Nanobody recognition of a ureidoglycine aminohydrolase cupin domain

A site that mixes aromatic and aliphatic side chains with charged ones poses a chemical problem: a binder must cover the nonpolar surface while compensating the polar groups that lose their water. Here that site lies on an (S)-ureidoglycine aminohydrolase cupin domain-containing protein from Pseudomonadota, and the binder is a nanobody.

Target sequence: MRRYRKDEPLDDLEHWPFDNKASDYVIVQGDPVASGRIDYVSPDGTARLGVWRCTEGVFDCNELGDELQTILQGRLILTLEGQAPIECIPGESIFTRKGQRVRWDIRETVVKLFHTSNLDVRA

Starting nanobody: EVQVVESGGGLVQPGGSLRLSCAASGFTSPPIRILMGWYRQAPGNQHERVAIINGALDADYPDSVKGRFTISRDNAKNTGYLQMNSLKSEDTAVYYCATIELKGSTGHYDYWGQGTQVTVSS

Predicted structure:
Amino acid sequence: MRRYRKDEPLDDLEHWPFDNKASDYVIVQGDPVASGRIDYVSPDGTARLGVWRCTEGVFDCNELGDELQTILQGRLILTLEGQAPIECIPGESIFTRKGQRVRWDIRETVVKLFHTSNLDVRA
Amino acid sequence: EVQVVESGGGLVQPGGSLRLSCAASGFTSPPIRILMGWYRQAPGNQHERVAIINGALDADYPDSVKGRFTISRDNAKNTGYLQMNSLKSEDTAVYYCATIELKGSTGHYDYWGQGTQVTVSS
């Protein structure tokens, strides 16, 4: 059993550059810097759970899995391609699906808990 | 440079046992970000996964080998093992170790060994 908190310890985050080819990151505005920590991986590698932090900026990316994400700190606006933007604040959760393209507009440095499933990790 | 090397294959009679080893080196990632798996391919067939284990030592198996095969790993040595018991002629194949290095929340990189032959024959 593992508990996550609004003030989750962040001392062990690793820098996660925006360089994954399949995610097709496009920096739209600013110079956002992402870091994270993986806390669980399913036995077959198709699911991951952890914490992510990202500083202010705007970027687009492809969702490579189905992701439930809960905002612990900060504020962002998420826009699914072709839909209206959604503002997300602490205590709220967002679910995105594999294959969707999403704009991330980080207005205040975000910390989120994420659980991503349905990943293509087959060797 | 990441390297993956299998050993322990051979010829056994039906009902016999073999233990395969997988030595991995060159990783800089901690064990939580490394998956180790065993795959097999018989002539004329696609490869299939027969076992996989995460850094927390949770394992998964397809029904075809569940109860007969056991995967394990030693995180300090970056070494994995496949214990194969109650072997059947259908288990005859080339067995490959693969390691999967997880990158960020969604990315990964795969490394494969050269394979080791397992033959189950009376």

All structures and outcomes come from computation, not from experiment. Residues are numbered sequentially along each chain, rather than by an antibody scheme. At the start, the nanobody's CDR1 and CDR2 loops lie along target residues I38 to D44, while CDR3 reaches target W16, R48 and the C-terminal tail.

1. The first design changes T to N at position 106 in CDR3, where threonine touches target L64 and L119 and makes a backbone hydrogen bond to R48. Predicted binding is about the same, so threonine stays. Asparagine keeps only the L64 contact, while nanobody K103 and S105 gain backbone bonds to target R48 and T116, respectively. Gains and losses may cancel.

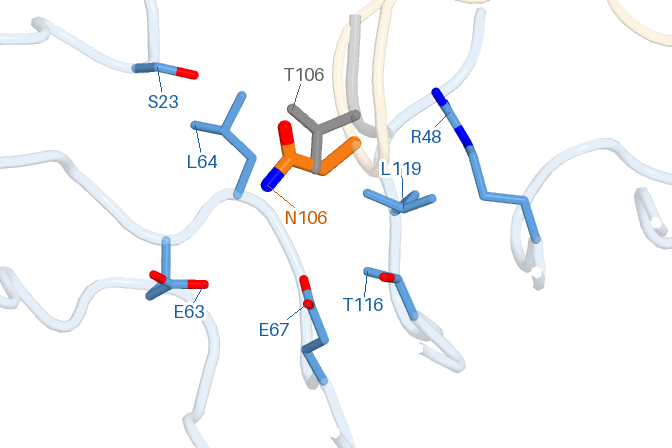
T to N at position 106, with the old side chain gray, the new one orange and target residues including R48, L64 and L119 blue. Throughout, dashed lines are the polar contacts of just the one model drawn; the description keeps to bonds found in a majority of the models.

2. Nanobody G104, in CDR3, makes a backbone hydrogen bond to target R48. Changing G to W at position 104 is predicted to diminish binding, and the edit is dropped. Tryptophan preserves the bond and adds contacts with target W16 and P17, so the cost may lie in fitting a bulky residue into the loop.

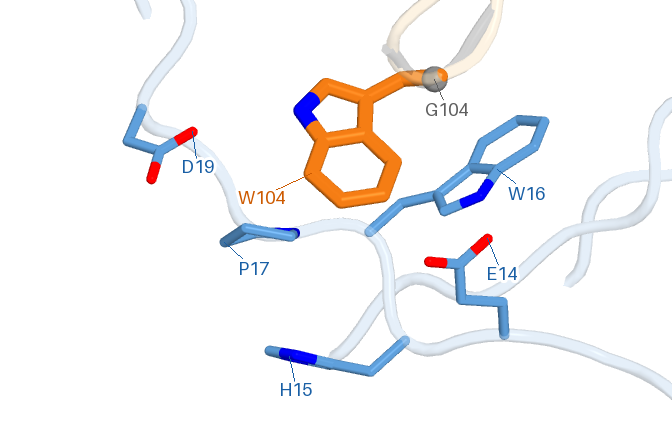
G to W at position 104, beside target W16 and P17.

3. In CDR2, D to E at position 58 lengthens a side chain that rests against target P43. The edit is predicted to boost binding, making this the best design so far. Glutamate touches the same proline, and the contacts do not explain the gain.

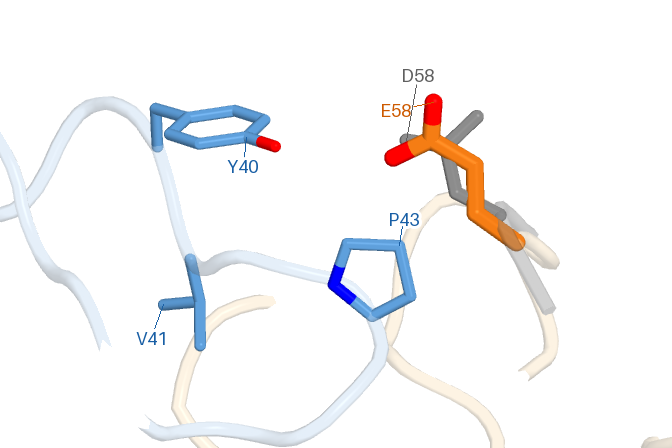
D to E at position 58, with target Y40, V41 and P43.

4. The edit T to D at position 106 again replaces the threonine that meets target R48, L64 and L119. A boost in binding is predicted, and aspartate is carried forward. It lies against target L64 and hydrogen-bonds to its backbone, despite the nearby acids E63 and E67. Nanobody K103 and S105 gain the same bonds as with asparagine, so the L64 bond is the likelier source of the advantage.

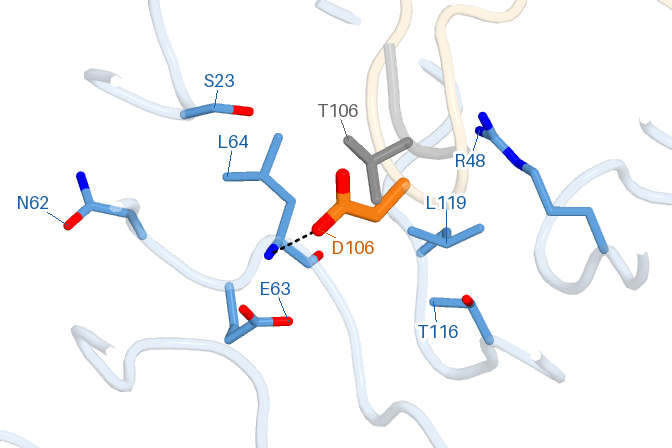
T to D at position 106, near target R48, E63 and L64.

5. This design changes I to D at position 53, a CDR2 residue that only grazes target P43. It is predicted to diminish binding greatly and is discarded. Aspartate finds no lasting partner, and nanobody L35 and E58 lose their contacts with target G45 and P43. Isoleucine probably supports the loop's shape in a way that a charged residue cannot.

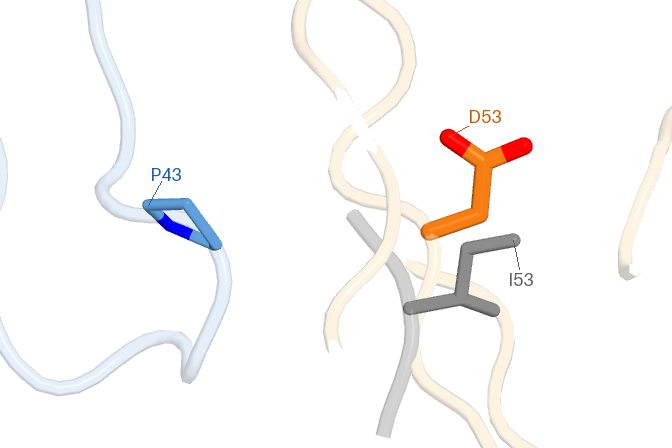
I to D at position 53, with target P43.

6. Nanobody L102, in CDR3, sits against target V41 and R48. With L to Q at position 102, predicted binding is sharply diminished, so leucine remains. Glutamine still touches V41 and forms a hydrogen bond to R48, but that bond apparently cannot repay the cost of burying an amide in place of hydrocarbon.

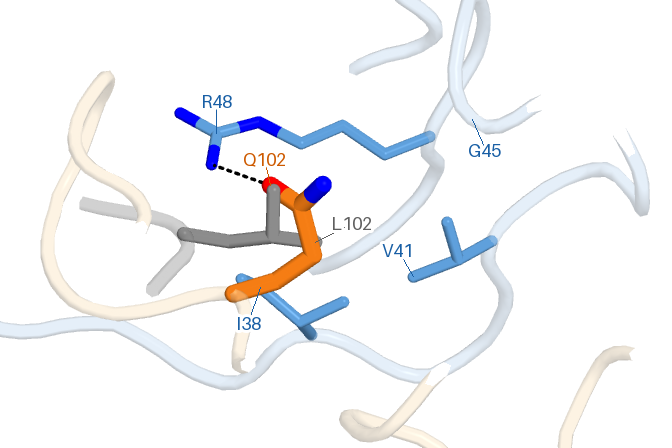
L to Q at position 102, among target I38, V41 and R48.

7. Next comes S to P at position 105 in CDR3, where serine hydrogen-bonds to target E67, touches F114 and has a backbone bond to T116. The edit is predicted to boost binding and is kept. Proline gives up E67, retains the T116 bond and nestles against target W16, W52 and F114. Nanobody H108 and Y109 also gain hydrogen bonds to target N20 and D19, respectively. The nonpolar ring likely suits this aromatic cluster and may steady the loop.

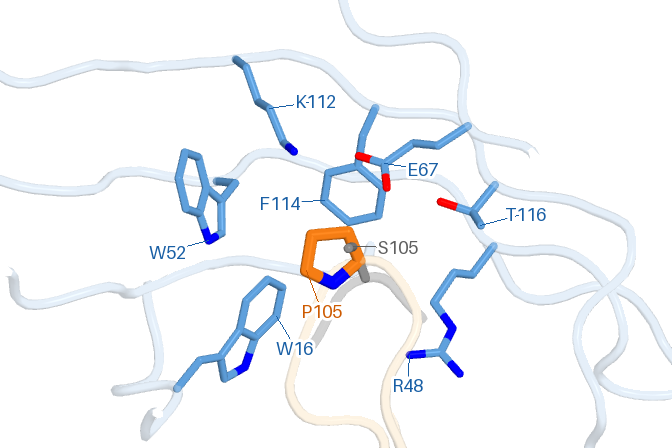
S to P at position 105, with target W16, W52, E67 and F114.

8. In the best design so far, R33 of CDR1 leans on target I38. Changing R to N at position 33 brings a predicted boost in binding, and the edit is carried forward. Asparagine keeps that contact and hydrogen-bonds to target E14, which also gains a salt bridge with nanobody K103. Removing the long, positive arginine may let this lysine approach.

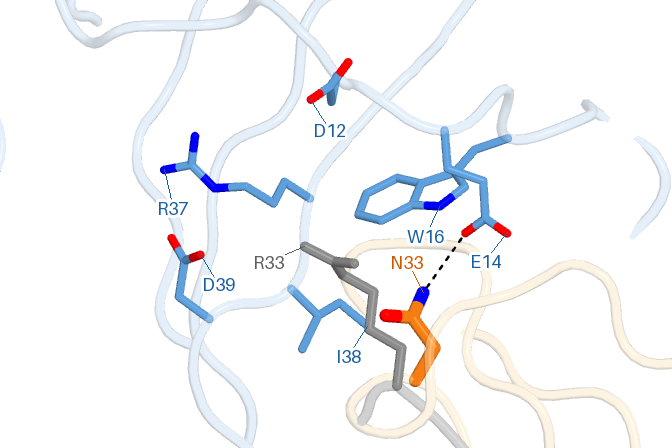
R to N at position 33, near target E14, I38 and D39.

9. The edit N to G at position 33 removes the side chain that meets target E14 and I38. Little change in binding is predicted, and asparagine stays. Glycine loses the hydrogen bond and scarcely reaches I38, which suggests that the preceding gain owes more to arginine's removal than to asparagine's bond.

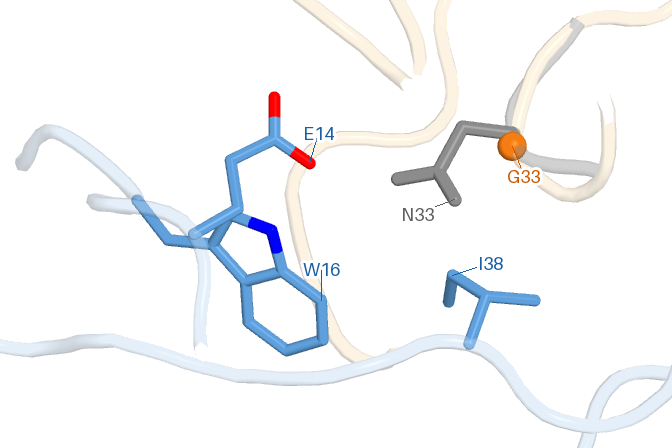
N to G at position 33, with target E14, W16 and I38.

10. Changing E to W at position 58 replaces the glutamate lying on target P43. This is predicted to diminish binding, so glutamate is retained. Tryptophan touches the same proline and gains no other partner. A flexible polar chain of sufficient length may fit best, though the contacts do not distinguish the three residues tried.

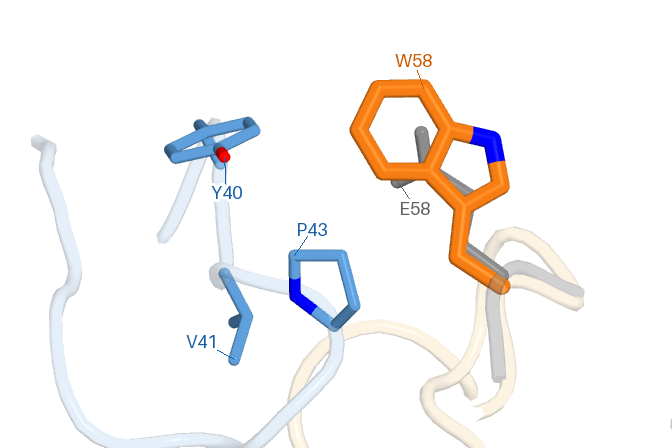
E to W at position 58, beside target Y40 and P43.

11. Nanobody G107, in CDR3, has a backbone hydrogen bond to target R48. The edit G to E at position 107 leaves predicted binding essentially unchanged and is not adopted. Glutamate preserves the bond, touches target N20 and hydrogen-bonds to S23 and Y25. The cost of stripping water from its charge may offset these additions.

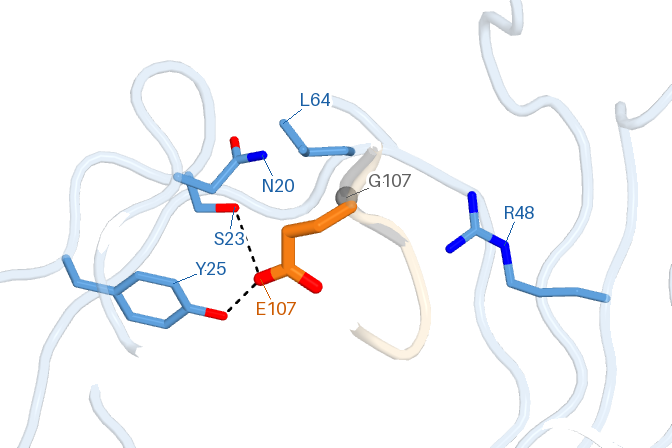
G to E at position 107, with target N20, S23, Y25 and R48.

12. In CDR2, D to R at position 60 reverses the charge of an aspartate that abuts target D44. Binding is predicted to hold level, and aspartate remains. Arginine removes the pairing of like charges but settles on target P43 without a salt bridge. Perhaps water already screens the repulsion.

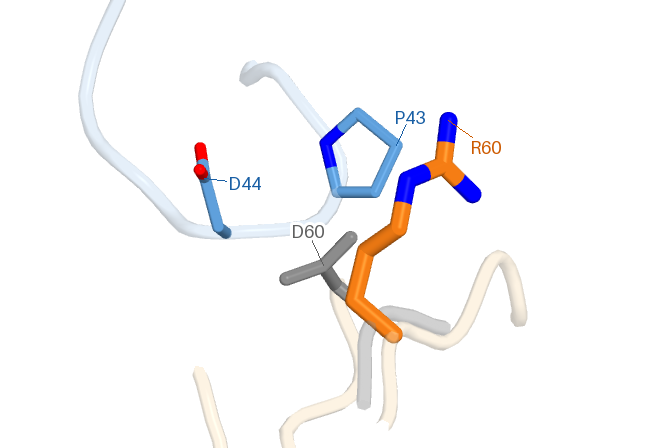
D to R at position 60, near target P43 and D44.

13. This design changes H to K at position 108 in CDR3, where histidine has a backbone hydrogen bond to target N20 and also bonds to the backbone of D120. No appreciable shift in binding is predicted, so histidine stays. Lysine keeps the N20 bond and exchanges the other for contact with target V121, apparently an even trade.

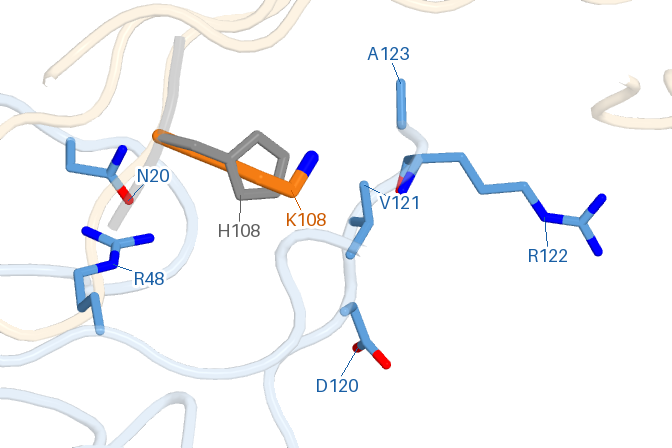
H to K at position 108, with target N20, D120 and V121.

14. Nanobody D110, in CDR3, touches the target's terminal A123. After the edit D to E at position 110, predicted binding is much as before, and aspartate is retained. Glutamate forms a salt bridge with target R122, but an ion pair on a presumably mobile tail may be worth little.

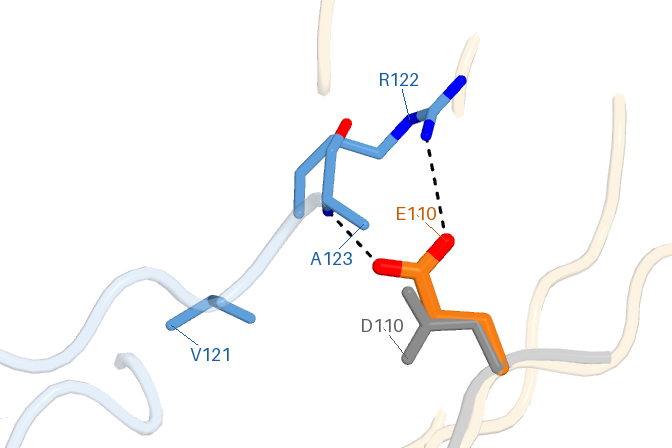
D to E at position 110, beside target R122 and A123.

15. The edit G to P at position 104 replaces a glycine that has a backbone bond to target R48. It is predicted to diminish binding severely and is rejected. Proline touches target W16 and I38, but this position's R48 bond disappears, as do CDR1 contacts with target E14, I38 and D39. Since tryptophan also fares worse, the loop probably depends on glycine's small size or backbone freedom.

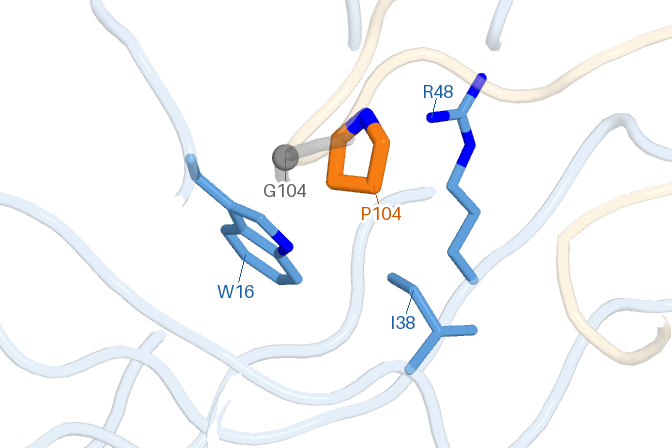
G to P at position 104, among target W16, I38 and R48.

16. Changing G to Q at position 107 replaces the other glycine bonded to target R48. The predicted effect on binding is neutral, so glycine stays. Glutamine keeps that bond and, like glutamate, reaches target N20, S23 and Y25. Charged or neutral, these polar groups may simply exchange bonds to water for bonds to protein.

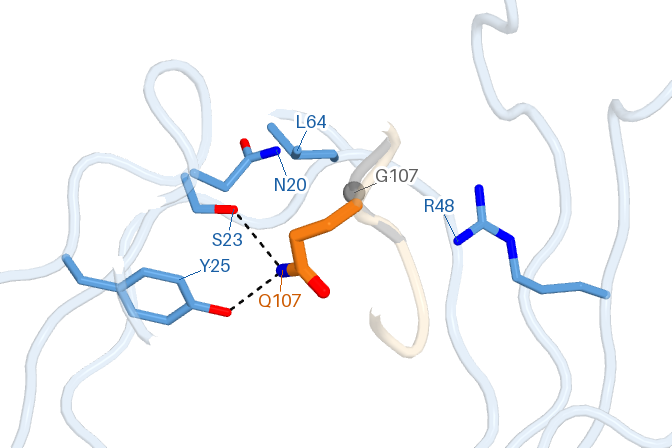
G to Q at position 107, with target N20, S23, Y25 and R48.

The best design overall combines R to N at position 33, D to E at position 58, S to P at position 105 and T to D at position 106. Together these edits are predicted to boost binding greatly over the start, and the interface is modelled with confidence.

Final nanobody: EVQVVESGGGLVQPGGSLRLSCAASGFTSPPINILMGWYRQAPGNQHERVAIINGALEADYPDSVKGRFTISRDNAKNTGYLQMNSLKSEDTAVYYCATIELKGPDGHYDYWGQGTQVTVSS

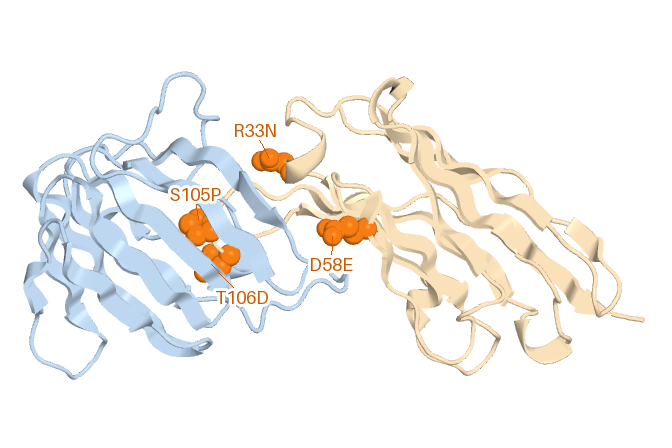
The final complex, with the target pale blue, the nanobody pale orange and the side chains that differ from the start as orange spheres.

For this target, the predictions favor an interface carried by CDR3. They prefer nonpolar leucine at nanobody position 102 against target I38, V41 and R48, and glycine at 104 with its backbone bond to R48. Proline suits position 105, facing target W16, W52 and F114, while aspartate at 106 engages the backbone of target L64. In the other nanobody loops, they favor asparagine or glycine over arginine at 33, isoleucine at 53 and glutamate at 58.

Nanobody positions 60, 107, 108 and 110 tolerate the polar replacements tried, but extra hydrogen bonds or a salt bridge there bring no predicted gain. The features to avoid, by these predictions, are bulk or rigidity at 104, a polar amide at 102, an acid at 53 and a large aromatic ring at 58.